# Design review: a nanobody against a bacterial acyl carrier protein

Target, bacterial acyl carrier protein: MSVDTKVKDILLEILDIKEEDIVPTATFIDDLGATSIDLVEIFTAFENTFNVRIDSQAGGKVKTVQDAIDLVQAALTQKGAAS

Starting nanobody (VHH): EVQLVESGGGLVQPGGSLRLSCAASGRTSSIRAMAWFRQAPGQEREFVAGIRIKFNVILYADSVRGRFTNSRDNSKNTLYLQMNSLRAEDTAVYYCAARSKSGSLRYIIRGEDLYWGQGTLVTVSS

The site was a largely helical, acidic face of the target, where D9, E13, D38 and E41 lay among the nonpolar I10, I14, I37 and A45. Loop residues such as D16 and T35 bordered it. The starting binder met this face with CDR2 and CDR3, along with R32 from CDR1. Residues are numbered sequentially along each chain, without an antibody numbering scheme.

All structures and binding effects here are model predictions, and experiments might show otherwise. Each step changed the current lead, initially the starting nanobody, and was compared with it.

## The CDR2 loop and its partners

Step 1 combined F55R and I109R. The binder's F55, in CDR2, had rested against target I10, E13 and A45, with a backbone hydrogen bond to N48. I109, in CDR3, had leaned on target I37. Our calculations indicated that the pair strongly disfavored complex formation, and no reliable pose emerged. Both changes put a charge against nonpolar surface, a plausible penalty even on an acidic target.

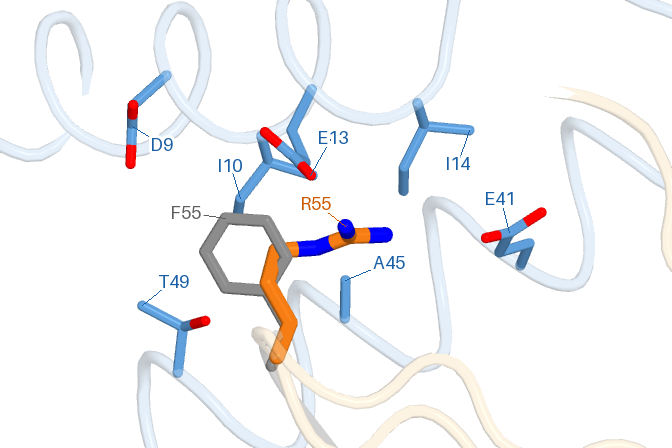
F55R laid onto the earlier design's pose near target I10, E13 and A45, with the old side chain gray, the new one orange and target residues blue. Throughout, dashed lines are the polar contacts of just the one model drawn; the text follows the consensus of the predictions, so the two can differ.

Step 2 paired F55H at the same CDR2 position with S104T in CDR3. The binder's S104 had sat against target I14, bonded to it backbone to backbone, and hydrogen-bonded to D38. In this variant, the predicted hold on the target was much weaker. Its placement was too uncertain to read contacts from. Histidine is more polar than phenylalanine, and threonine's branch could have crowded the backbone pairing, but the two effects could not be separated.

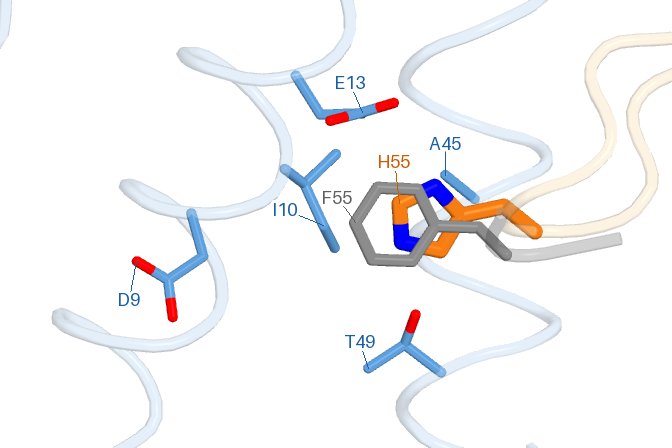
F55H beside target I10, E13 and A45.

Step 3 made R32S, F55L and L59M. The binder's R32 had formed a salt bridge with target E13, F55 had covered the patch around target I10 and A45, and L59 had only grazed target I37 and V40. When modeled, the combination appeared to impair binding severely. It had no dependable pose, and losing a charge pair and a flat ring together may have been too much.

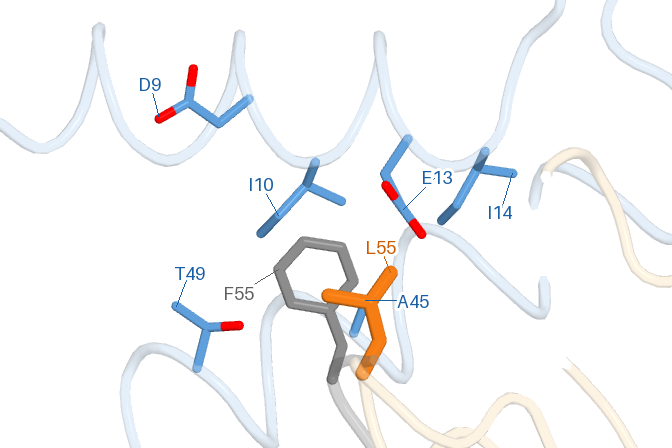
F55L with target I10, E13, I14 and A45.

Step 4 tried R32Q and N56L, replacing the binder's salt bridge partner for target E13 and a CDR2 residue whose backbone bonded to target N48. Following these changes, the target was predicted to be bound less well than by the current lead. Q32 scarcely reached E13, while L56 kept the backbone bond. The binder's R52 also lost its bridge to E13 and its packing on target E41, and S104 lost packing on target I14 while gaining a hydrogen bond to E41. Weaker charge pairing around E13 was one possible cause.

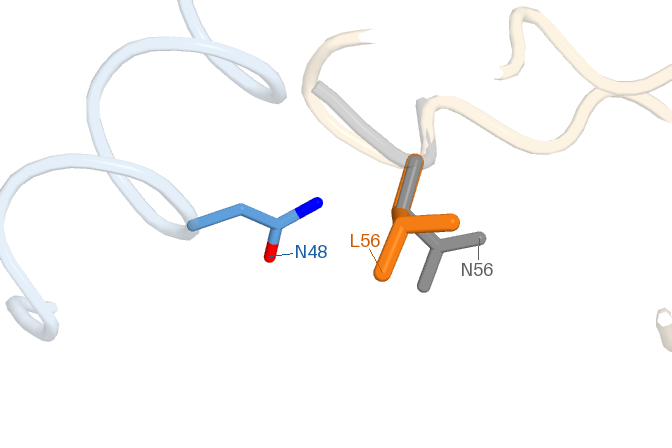
N56L next to target N48.

Step 5 made N56A alone, at the binder position bonded to target N48. Benchmarked against the current lead, the variant ranked about equally for predicted binding and was not adopted. A56 retained the hydrogen bond. Because that bond used the binder's backbone, the asparagine side chain was probably dispensable.

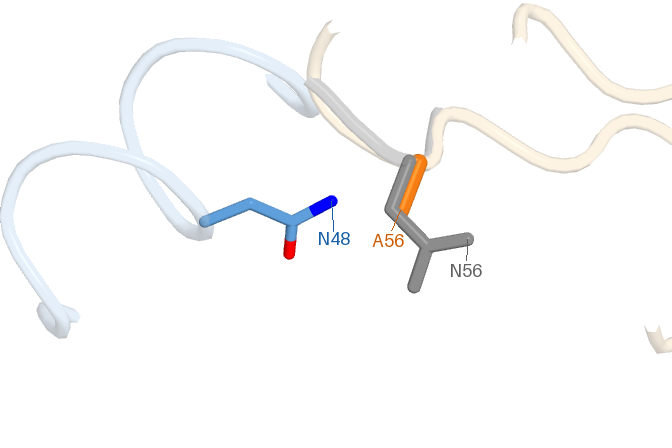
N56A next to target N48.

Step 6 combined L59R and R106I. The binder's L59 had lain at the fringe of target I37 and V40, while R106, in CDR3, had lain against target T35 and D38 and formed a salt bridge with D38. Our calculations indicated that the pair disfavored complex formation. No trustworthy pose remained. Isoleucine cannot pair with a carboxylate, and the new arginine would have faced nonpolar residues, so either could have contributed.

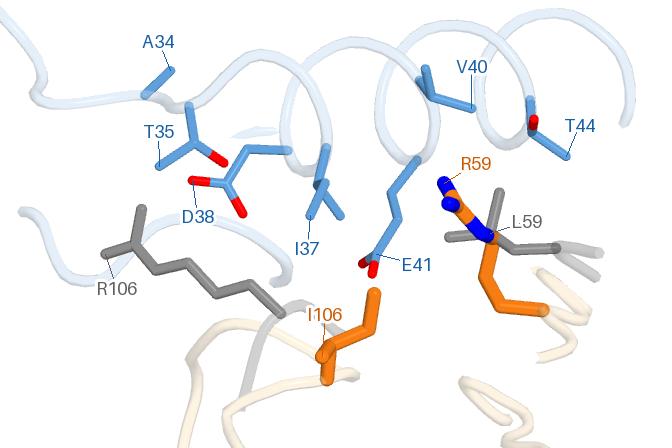
R106I and L59R with target T35, I37, D38 and V40.

Step 7 made F55Y and L59P, altering the binder's ring on target I10, E13 and A45 and its light touch on I37 and V40. The variant's computed hold on the target was weaker. Y55 reproduced the phenylalanine contacts, P59 made no lasting contact, and the binder's S104 stopped packing on target I14. Proline may have distorted the strand leaving CDR2, or the added hydroxyl may have been unwelcome. The starting nanobody remained the lead.

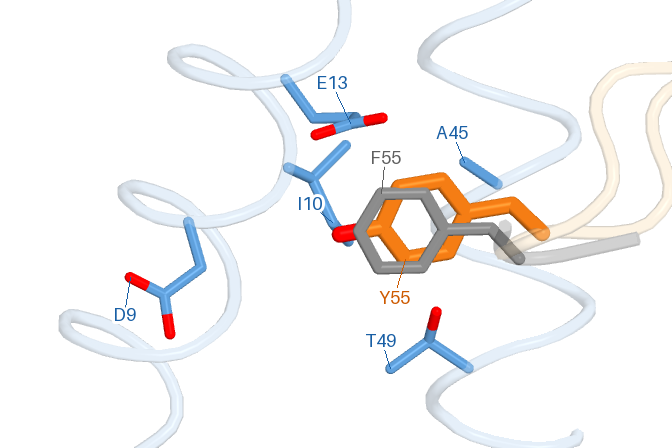
F55Y against target I10, E13 and A45.

## CDR3 and the acidic rim

Step 8 introduced S102R at a CDR3 position that had made no consistent contact with the target. The modeled change appeared to enhance binding. R102 hydrogen-bonded to the backbone of target L12 and lay against D16. Its length probably let it reach a rim that serine could not, where a positive charge suited the acidic surroundings. This variant became the current lead.

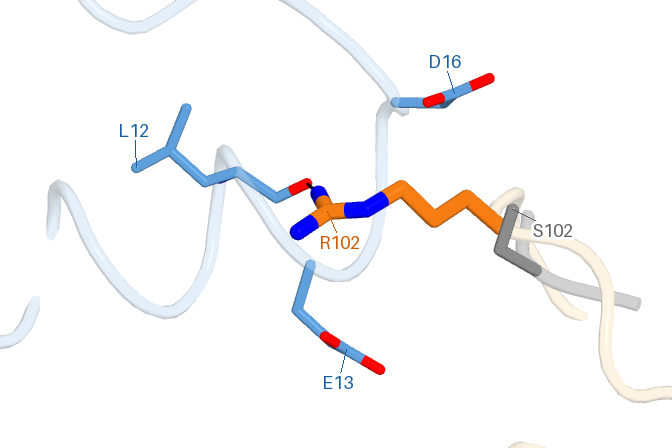
S102R with target L12, E13 and D16.

Step 9 combined R32K, K101I and D113G. Of these binder residues, only R32 had held a steady contact, its salt bridge to target E13. Following the changes, the target was expected to be bound about as well as by the current lead. None of the new residues engaged it consistently. However, the binder's K54 gained a bridge to E13, and R102 gained packing on E13 and a bond to the backbone of target L15. These may have offset the lost bridge. The changes were not kept.

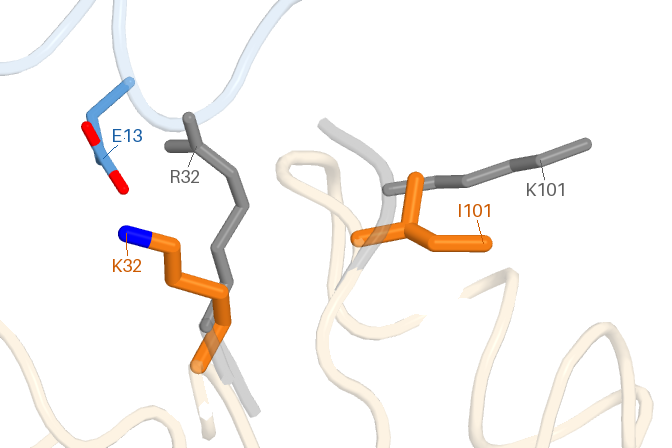
R32K and K101I, shown with target E13.

Step 10 paired R102H with G103I. The binder's R102 had engaged target L12 and D16, and G103 had skimmed target E13, I14 and D16. Against the current lead, the variant ranked far lower for predicted binding. It could not be placed with confidence. Histidine lacks arginine's reach and most of its charge, while isoleucine would restrict a loop running close to the target. Either might have disrupted CDR3.

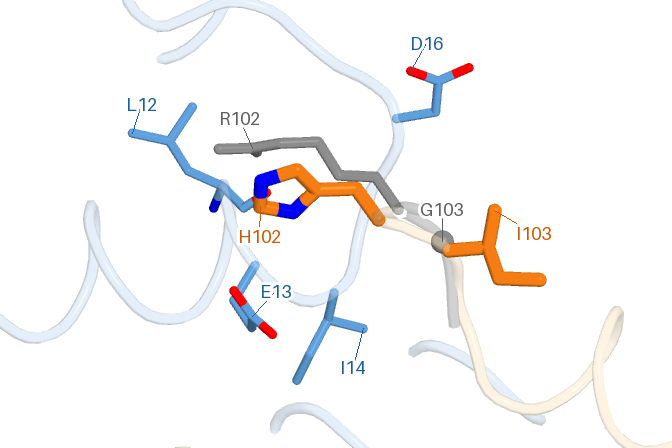
R102H and G103I near target L12, E13, I14 and D16.

Step 11 made L105D. The binder's L105 had rested on target E41 and hydrogen-bonded to it through the backbone. Our calculations indicated that the change strongly disfavored complex formation, leaving no credible pose. Aspartate probably brought a repelling charge up to E41 while also removing the leucine's packing surface.

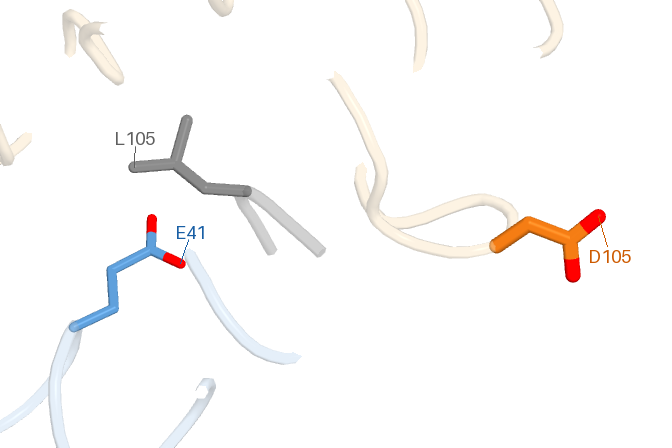
L105D laid onto the earlier design's pose beside target E41.

## Where CDR2 and CDR3 meet the target helices

Step 12 tried N56G, again at the binder's backbone link to target N48. In this variant, the predicted hold on the target was weaker. G56 still made the bond, so the contacts did not explain the decline. Since alanine had been tolerated earlier, extra loop flexibility was a possible reason.

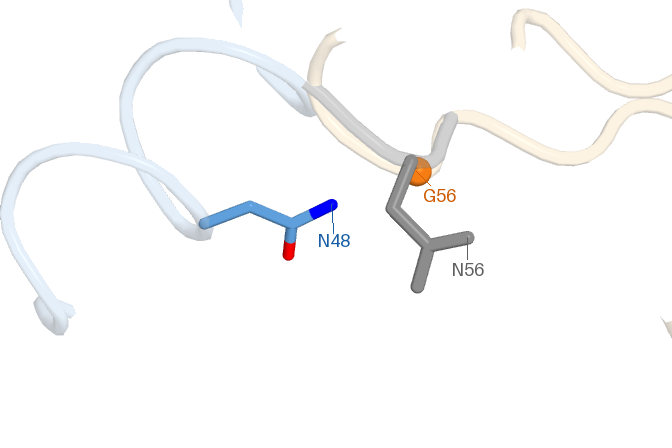
N56G next to target N48.

Step 13 combined R32Y, R52K and S104N. The binder's R32 had paired with target E13. R52, in CDR2, had bridged target E13 and E41 and lain against I14 and E41, while S104 had engaged I14 and D38. The modeled combination appeared to impair binding greatly, and its pose was unresolved. It altered much of the polar network at once, so no single change could be blamed.

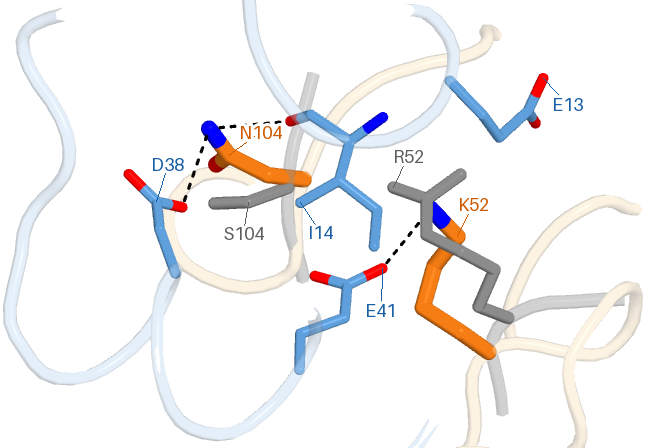
S104N and R52K among target E13, I14, D38 and E41.

Step 14 made G103N alone, where the binder's glycine had brushed target E13, I14 and D16. Following this change, the target was predicted to be bound less well than by the current lead. N103 gained a backbone-to-backbone bond with E13, and the binder's S104 gained a hydrogen bond to target E41. However, R52 lost its packing on E41, and R106 its packing on target D38. The loop seemed to have accommodated the side chain at its neighbors' expense.

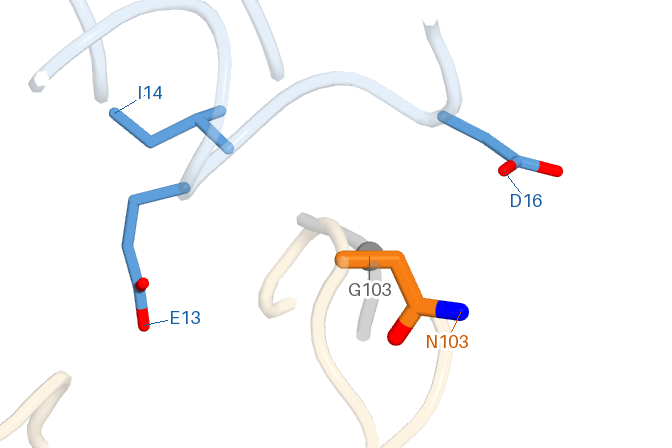
G103N near target E13, I14 and D16.

Step 15 combined R52Q with N56G, replacing the binder's arginine between target E13 and E41 and its asparagine beside target N48. Benchmarked against the current lead, the pair ranked higher for predicted binding. Q52 only grazed the glutamates, G56 kept its backbone bond, and the binder's G103 gained a backbone-to-backbone bond with E13. Since N56G alone had lowered the prediction on the same lead, the gain pointed to R52Q, at least alongside G56. The smaller residue may have let CDR3 settle closer, outweighing the lost salt bridges. Both changes entered the new lead.

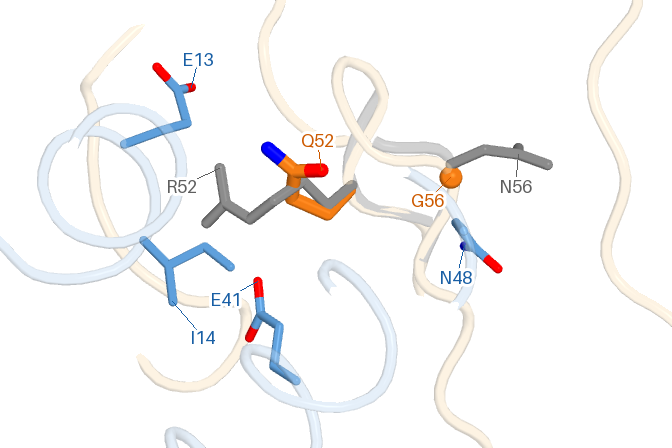
R52Q and N56G with target E13, I14, E41 and N48.

Step 16 paired the reversal Q52R with S104D. The binder's Q52 had lightly touched target E13 and E41, and S104 had contacted target I14 and D38. Our calculations indicated that the pair heavily disfavored complex formation, with no reliable pose. The reversal alone would have recreated the step 12 variant, which had kept its pose. That implicated D104, probably through repulsion from target D38 and E41.

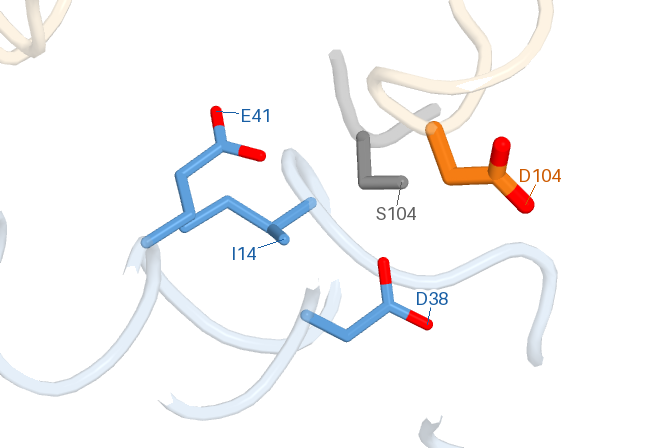
S104D near target I14, D38 and E41.

Step 17 made G103A, at the binder residue now bonded backbone to backbone with target E13. The variant's computed hold on the target was far weaker. A103 made only glancing contact with target E13 and E41. The binder also lost the R32 bridge to E13, the S104 backbone bond to target I14 and R106 packing on target T35, although I109 gained packing on target I37. Asparagine had also been unfavorable here, suggesting that the loop relied on a backbone shape or close approach best suited to glycine.

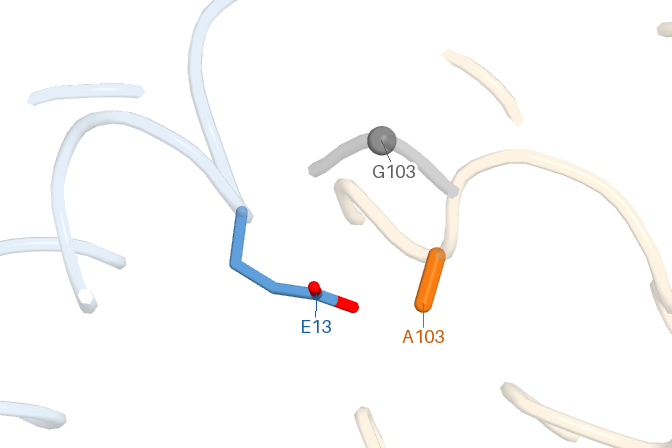
G103A near target E13, with the old binder laid onto the new pose.

Step 18 combined A33S, K101I and S104G. The binder's A33 and K101 had made no regular target contact, whereas S104 had packed and paired with target I14 and hydrogen-bonded to D38. When modeled, the combination appeared to enhance binding. S33 and I101 stayed clear of the target, and G104 kept only the backbone bond to I14. The binder's Q52 now rested on target E41, and R106 bonded to the backbone of target G33. A second glycine may have helped CDR3 seat, though indirect effects from the other changes could not be excluded. All three were carried forward.

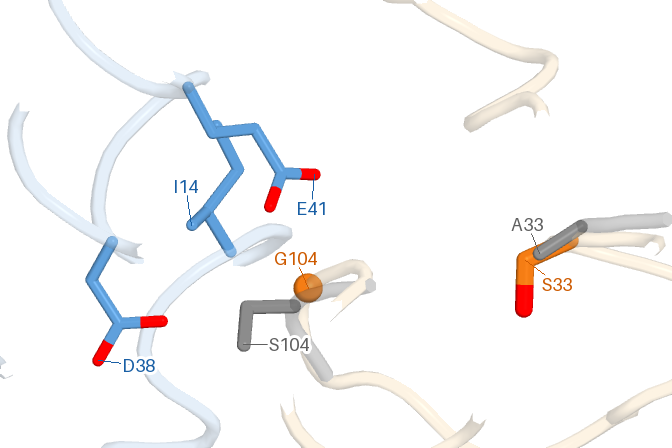
S104G and A33S, shown with target I14, D38 and E41.

Step 19 tested F55H alone. The binder's F55 now lay against target D9, I10, E13 and A45, with its backbone bonded to N48. Following the change, the target was predicted to be bound less well than by the current lead. H55 kept these contacts except the packing on D9. The smaller, more polar ring probably covered the patch less effectively, and F55 was retained.

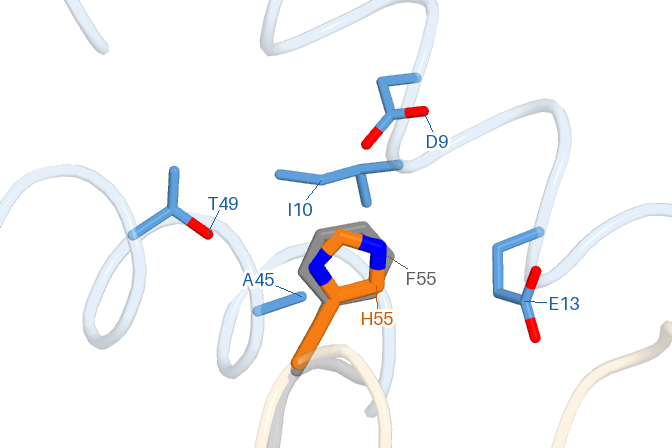
F55H against target D9, I10, E13 and A45.

## The resulting complex

The best design came from step 18 and carried A33S, R52Q, N56G, K101I, S102R and S104G. Its predicted binding was far better than the starting nanobody's, and its interface was modeled with confidence.

Final nanobody: EVQLVESGGGLVQPGGSLRLSCAASGRTSSIRSMAWFRQAPGQEREFVAGIQIKFGVILYADSVRGRFTNSRDNSKNTLYLQMNSLRAEDTAVYYCAARSIRGGLRYIIRGEDLYWGQGTLVTVSS

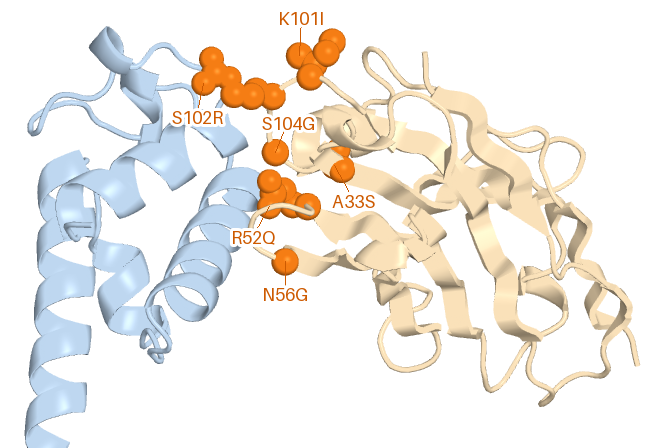
The whole final complex, with the target pale blue, the binder pale orange and side chains that differ from the start as orange spheres.

## What this target wants from a binder

The predictions favored a nonpolar aromatic ring on the patch around target I10 and A45, supplied by binder F55, with V57 beside it on target E41, T44 and A45. Every variant replacing F55 fared worse, although only histidine was tested alone. Binder position 56 reached target N48 through its backbone and tolerated alanine, while glycine was favored only together with Q52.

In CDR3, the predictions favored arginine at 102 along target L12 and E13, followed by glycines at 103 and 104 pairing with the backbone of target E13 and I14. The evidence for G103 was direct, whereas G104 arrived with other changes. The best design also kept binder L105 on target E41, R106 on D38, I109 on I37 and R32 on E13, though of these only L105 was tested alone.

Positive charge was favored selectively: it helped at the rim, but glutamine was preferred to arginine at binder position 52 alongside G56. The predictions argued most clearly against acidic residues at binder positions 104 and 105, side chains at 103, and a more polar ring at 55.